# Shaping a minibinder for arsenate reductase ArsC

The starting design is an 88-residue helical minibinder that rests its third and fourth helices against the arsenate reductase ArsC of an unclassified Campylobacter.

Target sequence: MKVAFICVHNSCRSQIAEALAKSKRLNNIEFYSAGTSLKPINPKAIRYLKSEFNIDISKEKSKLIDSLADIDYVITMGCNVECPSLKHNIARYDFGIADPSDYSKKDFIKTIYEIDKKIDEFLKNIGVLDEK

Starting design: SKEEAEKEYKRAMKRLLRFIRKKKGIKKKQKKELKKLEKMVKNGEYTIRVGNMIFDLAEDVSKGFKKEVKELRKAQAKIRDYRYKELQ

In silico complex, binder last:
Amino acid sequence: MKVAFICVHNSCRSQIAEALAKSKRLNNIEFYSAGTSLKPINPKAIRYLKSEFNIDISKEKSKLIDSLADIDYVITMGCNVECPSLKHNIARYDFGIADPSDYSKKDFIKTIYEIDKKIDEFLKNIGVLDEK
Amino acid sequence: SKEEAEKEYKRAMKRLLRFIRKKKGIKKKQKKELKKLEKMVKNGEYTIRVGNMIFDLAEDVSKGFKKEVKELRKAQAKIRDYRYKELQ
Repeated sequence: MKVAFICVHNSCRSQIAEALAKSKRLNNIEFYSAGTSLKPINPKAIRYLKSEFNIDISKEKSKLIDSLADIDYVITMGCNVECPSLKHNIARYDFGIADPSDYSKKDFIKTIYEIDKKIDEFLKNIGVLDEK
Repeated sequence: SKEEAEKEYKRAMKRLLRFIRKKKGIKKKQKKELKKLEKMVKNGEYTIRVGNMIFDLAEDVSKGFKKEVKELRKAQAKIRDYRYKELQ
């Protein structure tokens, strides 16, 4: 089972989502992220994933959606991304997360935990996690 | 309660660290990291970050800690929930 998180640049929200999902150490599910364009990884995402989670994404690179294959679920991080669902997969979801790039430290960190909670809700909904 | 979740998390962290310590053939670098993490937990560092460092060490040492990793992950999920609530 393969899940891809998508935002415009694959530099912030989708990178955070991929990293958080991988950190749950689940078997038989793979997580990816991509975007419709390329941008350097957001420094706040690097900083706060490390300080809050000891997750290092500093060596990650943004990737184009074209680089992904055989995706079962596509999750857009917010609705201002052109949705490639007809070209990439059948199942599509949206987390509706606002771009946190200009947020203060506290609000940026809150967004990271909001994404984490949305990932858990999604995984429960598709039967990967128990509700307990 | 948050206090109960933290106690459960501390117990799960200590349990996994204990299983790592008993593993034969631990490399010098891994043993140094183990001692560091044991000290952090003893000093009250029951954070998500420290738990993830313990997960990383466990995976580096052996794939044989599946039960202990699962127990720590479940306990950490409660800690993540409380952290989210604190940020509201």

Helix 3 covers target S51 to N54 and offers acidic side chains to target R25. Helix 4 lies along the target helix bearing Y113, with salt bridges to target E52 and D116. All structures and effects on binding here are a prediction model's plausible guesses, not measurements. Residues belong to the binder unless marked as the target's.

1. What happens with F55→M and L87→E, where F55 touches target R25 and L87 sits against target I109, K110 and Y113? The variant is expected to be a far weaker binder, and it has no reliable placement. A charge on leucine's largely nonpolar patch is a likely cause, though the two mutations are not separated.

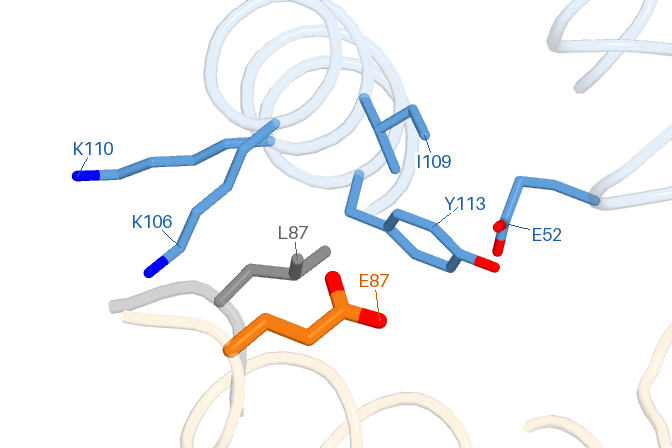
L87→E overlaid on the earlier pose near target I109, K110 and Y113, with the old side chain gray, the new one orange and target residues blue. These views use one predicted model apiece and draw its polar contacts as dashes; the text counts only contacts that most of the models share.

2. How do R80→M and L87→R fare? R80 pairs with target D116, hydrogen-bonds to target S23 and touches target F53, while L87 covers the patch at target I109. Together they are expected to reduce affinity sharply. No dependable pose emerges, perhaps because methionine cannot form the salt bridge and arginine suits the patch poorly.

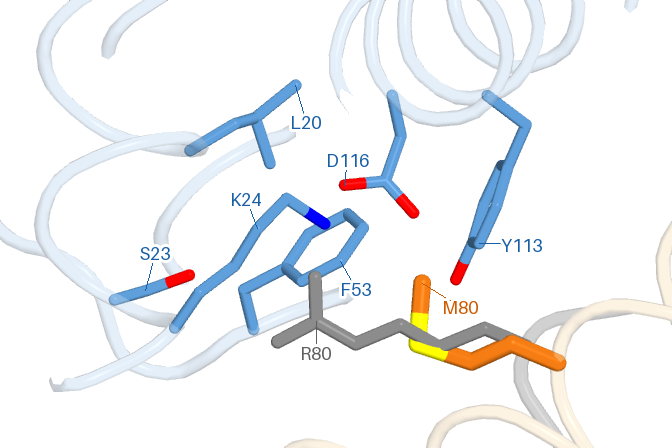
R80→M overlaid on the earlier pose near target S23, F53 and D116.

3. What does R49→L do, given that R49 touches target S51, F53 and N54 and shares a backbone hydrogen bond with target E52? Predicted binding is about the same, and the mutation is not kept. Leucine retains only target S51, suggesting that arginine's other contacts are dispensable here.

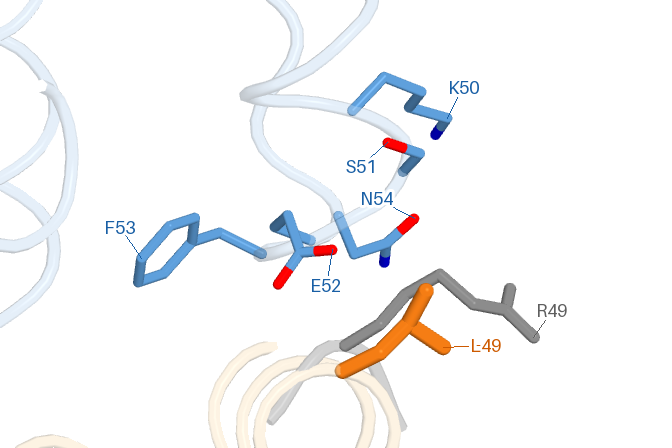
R49→L beside target K50 to N54.

4. What follows from N52→Q and M53→F? N52 touches target F53 and hydrogen-bonds to its backbone, and M53 rests on target N54. The result is a poorer predicted binder. Both new side chains keep their neighbours, but the hydrogen bond disappears, possibly because glutamine is too long to position its amide.

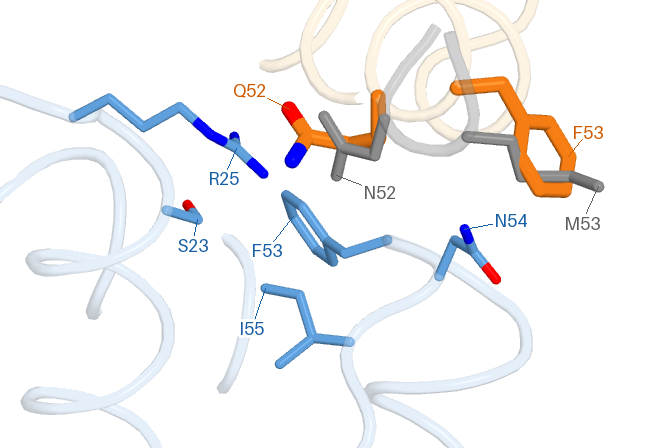
N52→Q and M53→F near target F53 and N54.

5. What about I48→Y, E59→Y, R80→N and Q88→Y? I48 touches target F53 and Y113, E59 and R80 pair with target R25 and D116 respectively, and Q88 grazes target K110. This is a much poorer predicted binder, with no trustworthy pose. Lost salt bridges and crowding at position 48 could both contribute.

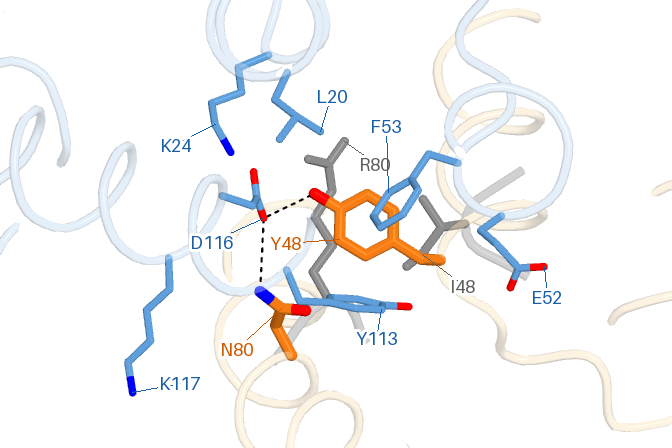
I48→Y and R80→N near target F53, Y113 and D116.

6. How does the design respond to F55→Y, R80→L, Y84→H and L87→Q? F55 meets target R25, while the other three line the target helix, with Y84 on target Y113, E114 and K117. The set is expected to reduce affinity greatly. Its placement is uncertain, plausibly because helix 4 gives up both a charge pair and nonpolar surface.

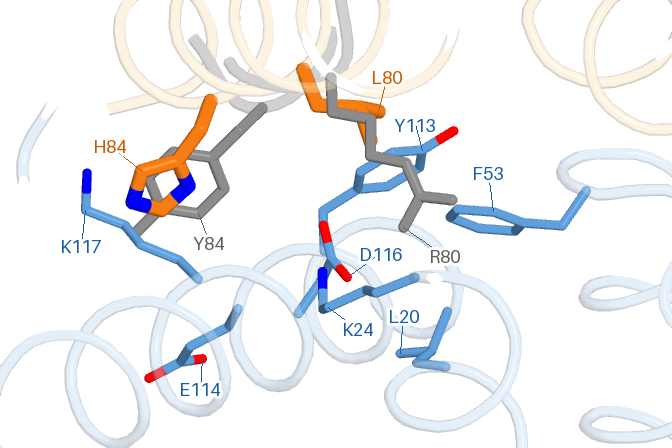
R80→L and Y84→H overlaid on the earlier pose near target Y113, D116 and K117.

7. What if the same residues, facing target R25 and the Y113 helix, receive F55→M, R80→P, Y84→F and L87→K? The variant is expected to be a much weaker binder and finds no clear pose. Proline may distort helix 4, besides removing the salt bridge to target D116.

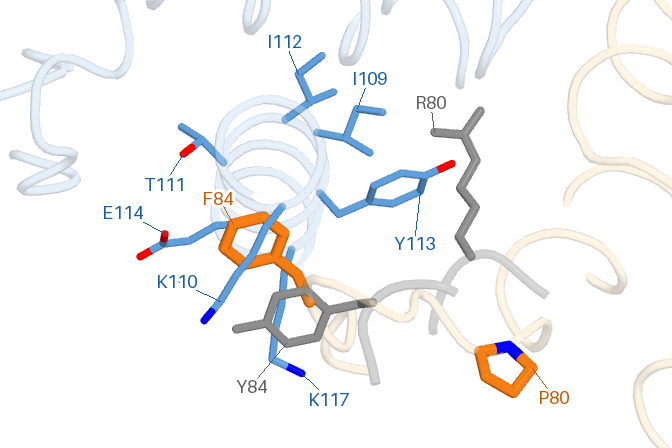
Y84→F and R80→P overlaid on the earlier pose near target Y113, E114 and K117.

8. What does Q88→D do at the binder's final residue, which only grazes target K110? It is expected to enhance affinity, and this variant becomes the best design so far. Aspartate forms a salt bridge with that lysine, the likely source of the gain. R73 also picks up a hydrogen bond to the backbone of target S23, while R80 loses its bond to that residue.

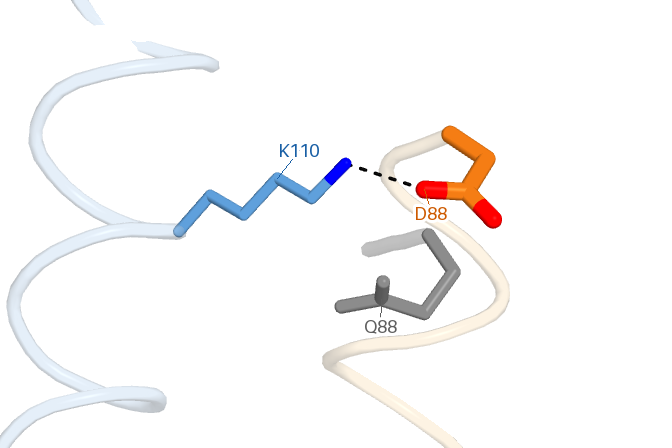
Q88→D beside target K110.

9. And S1→G, at a residue with no lasting target contact? Predicted binding is essentially unchanged, so serine stays. Glycine makes no steady contact either, which probably explains the indifference.

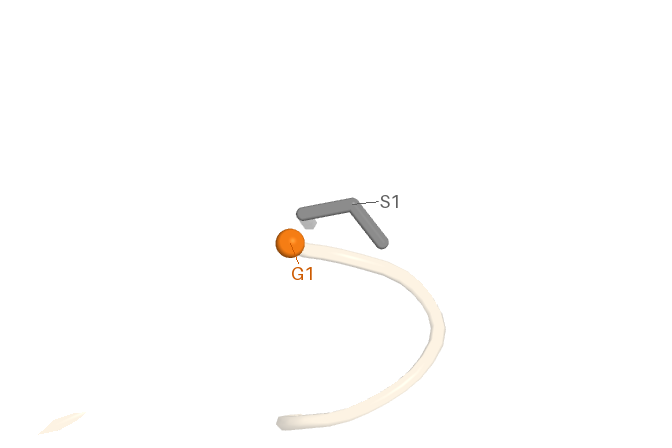
S1→G, with no target residue close enough to draw.

10. What comes of R49→F and Y84→W? R49 now contacts target E52 and N54, and Y84 lies on target K110, Y113 and E114. The pair is expected to reduce affinity. Phenylalanine keeps the backbone hydrogen bond and adds packing, but tryptophan loses target E114 and R73 loses its bond to target S23. The larger ring may fit less well, though neither mutation is tested alone.

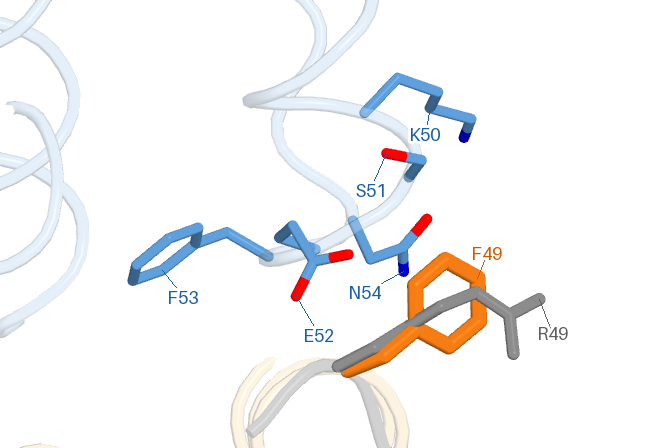
R49→F beside target S51, E52 and N54.

11. How do R80→M and Y84→E fare, with R80 now bridging target D116 and D120, and Y84 covering target Y113 and E114? They give a far poorer predicted binder without a reliable pose. Presumably this acidic stretch of the target is ill served by losing a positive partner and gaining a negative one.

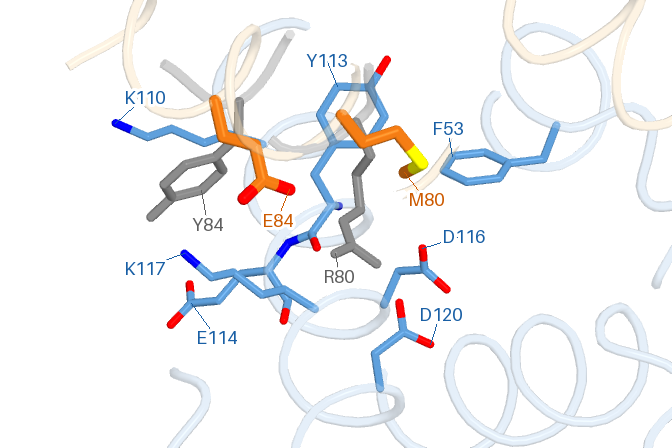
R80→M and Y84→E overlaid on the earlier pose near target Y113, E114, D116 and D120.

12. What happens with F55→I, E59→L, L87→E and D88→I? F55 grazes target R25, E59 and D88 pair with target R25 and K110 respectively, and L87 nestles among target K106, I109, K110 and Y113. A far weaker binder is expected, and no convincing pose appears. Lost charge pairs may add to the cost of a glutamate on the nonpolar patch.

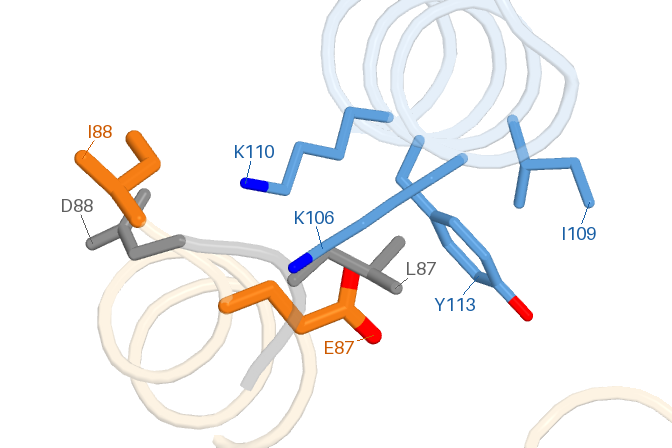
L87→E and D88→I near target K106, I109, K110 and Y113.

13. What about M53→F, E59→A, A77→K and D88→Q? M53 rests on target N54, A77 grazes target D120, and E59 and D88 hold their salt bridges to target R25 and K110. This variant is expected to be a stronger binder, and all four mutations carry forward. Binder F53 and A59 touch target N54 and R25 respectively, K77 just reaches target D120 and E131, and Q88 touches target K110 while its backbone hydrogen-bonds to target K106. The contacts do not readily explain a gain despite the lost salt bridges, and no single mutation can take the credit.

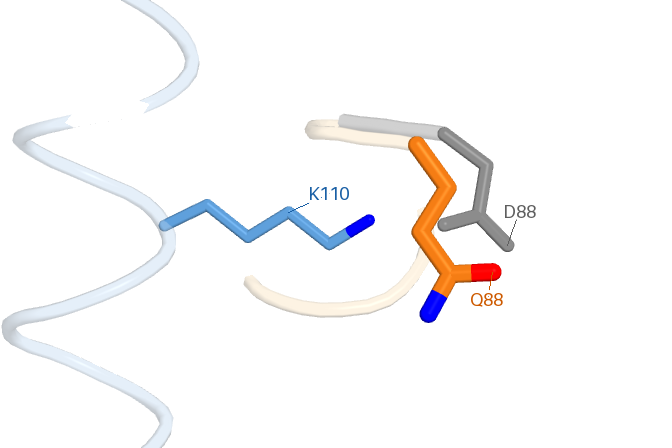
D88→Q beside target K110.

14. What does R73→K do, where arginine lies against target K24 and hydrogen-bonds to the backbone of target S23 and K24? It is expected to reduce affinity greatly. Lysine bonds to the backbone of target K24 and R25 instead, and R80 loses target K117 and D120. Since the charge is unchanged, arginine's reach and forked head probably matter.

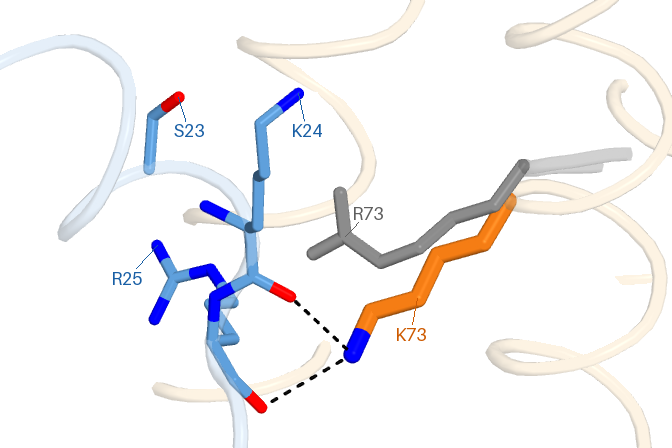
R73→K beside target S23, K24 and R25.

15. How does F53→R fare, replacing the binder ring that rests on target N54? The variant is a poorer predicted binder. Arginine still touches target N54, but R49 trades its backbone bond with target E52 for a bond to target S51. A nonpolar side chain may seat this part of helix 3 better.

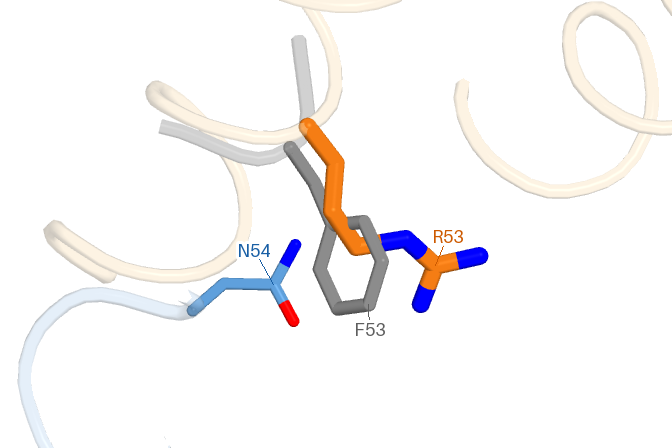
Binder F53→R beside target N54.

16. What follows from F53→Y, K74→L, R80→S and Y84→K? Binder F53 touches target N54, K74 grazes target K132, R80 bridges target D116 and D120, and Y84 covers the area around target Y113. The variant is expected to be a much weaker binder, with no settled placement. Losing R80 and Y84 together is the likeliest cause.

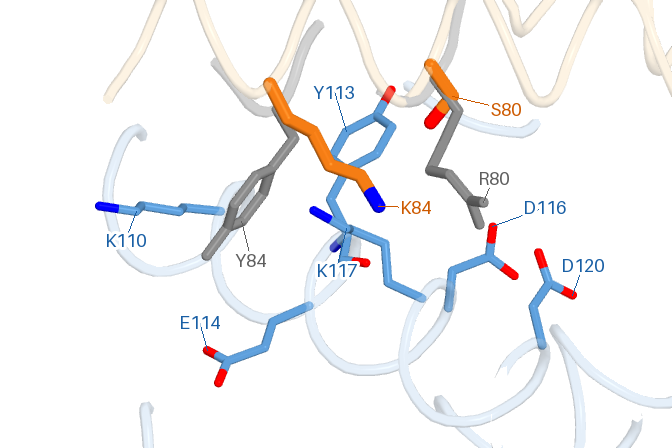
R80→S and Y84→K overlaid on the earlier pose near target Y113, D116 and D120.

17. And R49→K, where arginine touches target S51 and N54 and shares a backbone bond with target E52? This is a far poorer predicted binder. Lysine lies against target F53 and N54 without that bond, and N52 and R73 shed contacts too. Leucine lost the same bond harmlessly in an earlier design, so the local contacts do not explain the drop; a wider shift may be responsible.

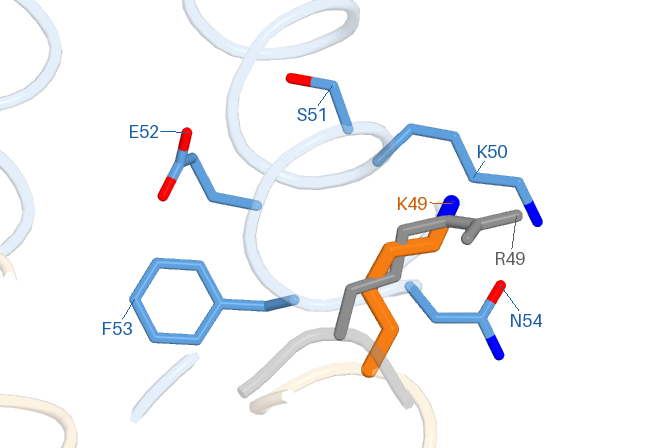
R49→K beside target K50 to N54.

18. What comes of I48→V and A59→Y, where I48 touches target F53 and Y113 and A59 touches target R25? The pair is expected to enhance affinity and joins the best design so far. Valine keeps only target F53, tyrosine lies against target R25, and D81 gains a salt bridge with target K117. The ring may give that arginine a broader surface, or valine may let the helices settle; their effects are not separated.

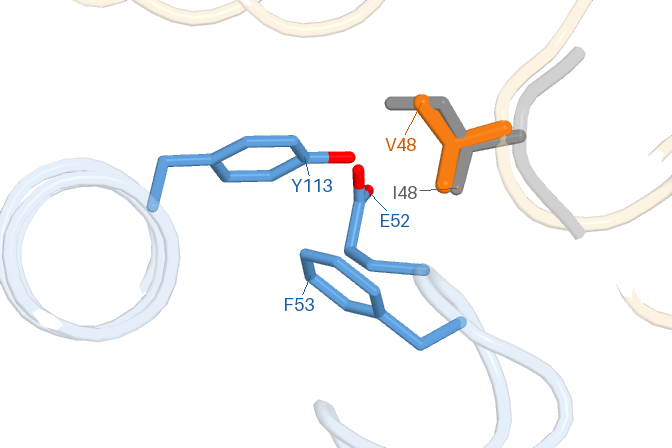
I48→V near target E52, F53 and Y113.

19. What do V48→R and R49→Y do, with V48 on target F53 and R49 along target S51, E52 and N54? They make a much poorer predicted binder that cannot be placed reliably. A long, charged side chain probably fits badly in valine's space, although the tyrosine may contribute.

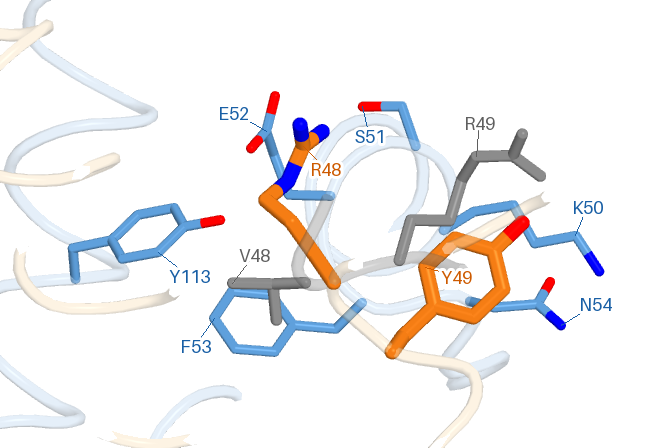
V48→R and R49→Y near target K50 to N54 and Y113.

The best design overall is variant 18, which is expected to be a far stronger binder than the start and has a confidently predicted interface. It carries I48→V, M53→F, E59→Y and A77→K, with position 88 back at glutamine.

Final design: SKEEAEKEYKRAMKRLLRFIRKKKGIKKKQKKELKKLEKMVKNGEYTVRVGNFIFDLAYDVSKGFKKEVKELRKAQKKIRDYRYKELQ

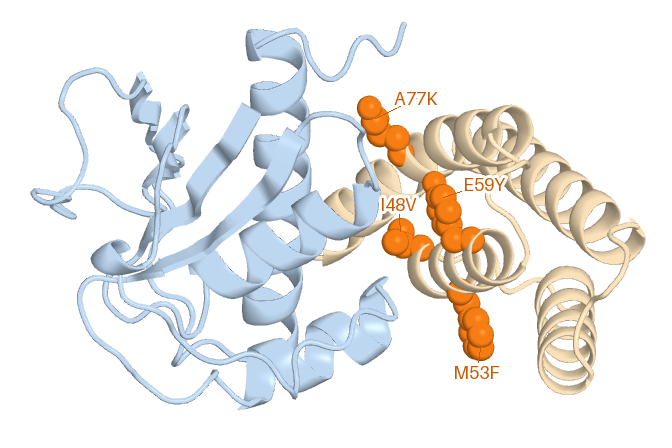
The final complex, with the target pale blue, the binder pale orange and side chains that differ from the start as orange spheres.

On helix 4, the predictions favor arginine at 73 for the target backbone near S23, arginine at 80 for target D116 and D120, and tyrosine at 84 and leucine at 87 for the surface around target Y113. Of these, only R73 is tested alone. K77, D81 and R83 add salt bridges to target E131, K117 and E52 respectively.

On helix 3, they favor a compact nonpolar residue at 48 and asparagine at 52 against target F53, phenylalanine at 53 on target N54, and aspartate at 56 with tyrosine at 59 around target R25. Arginine suits position 49, though leucine is tolerated in the starting design.

They disfavor lysine in place of R49 or R73, arginine at 53, and combinations that remove R80, put a bulky residue at 48, or bring charge to 84 or 87.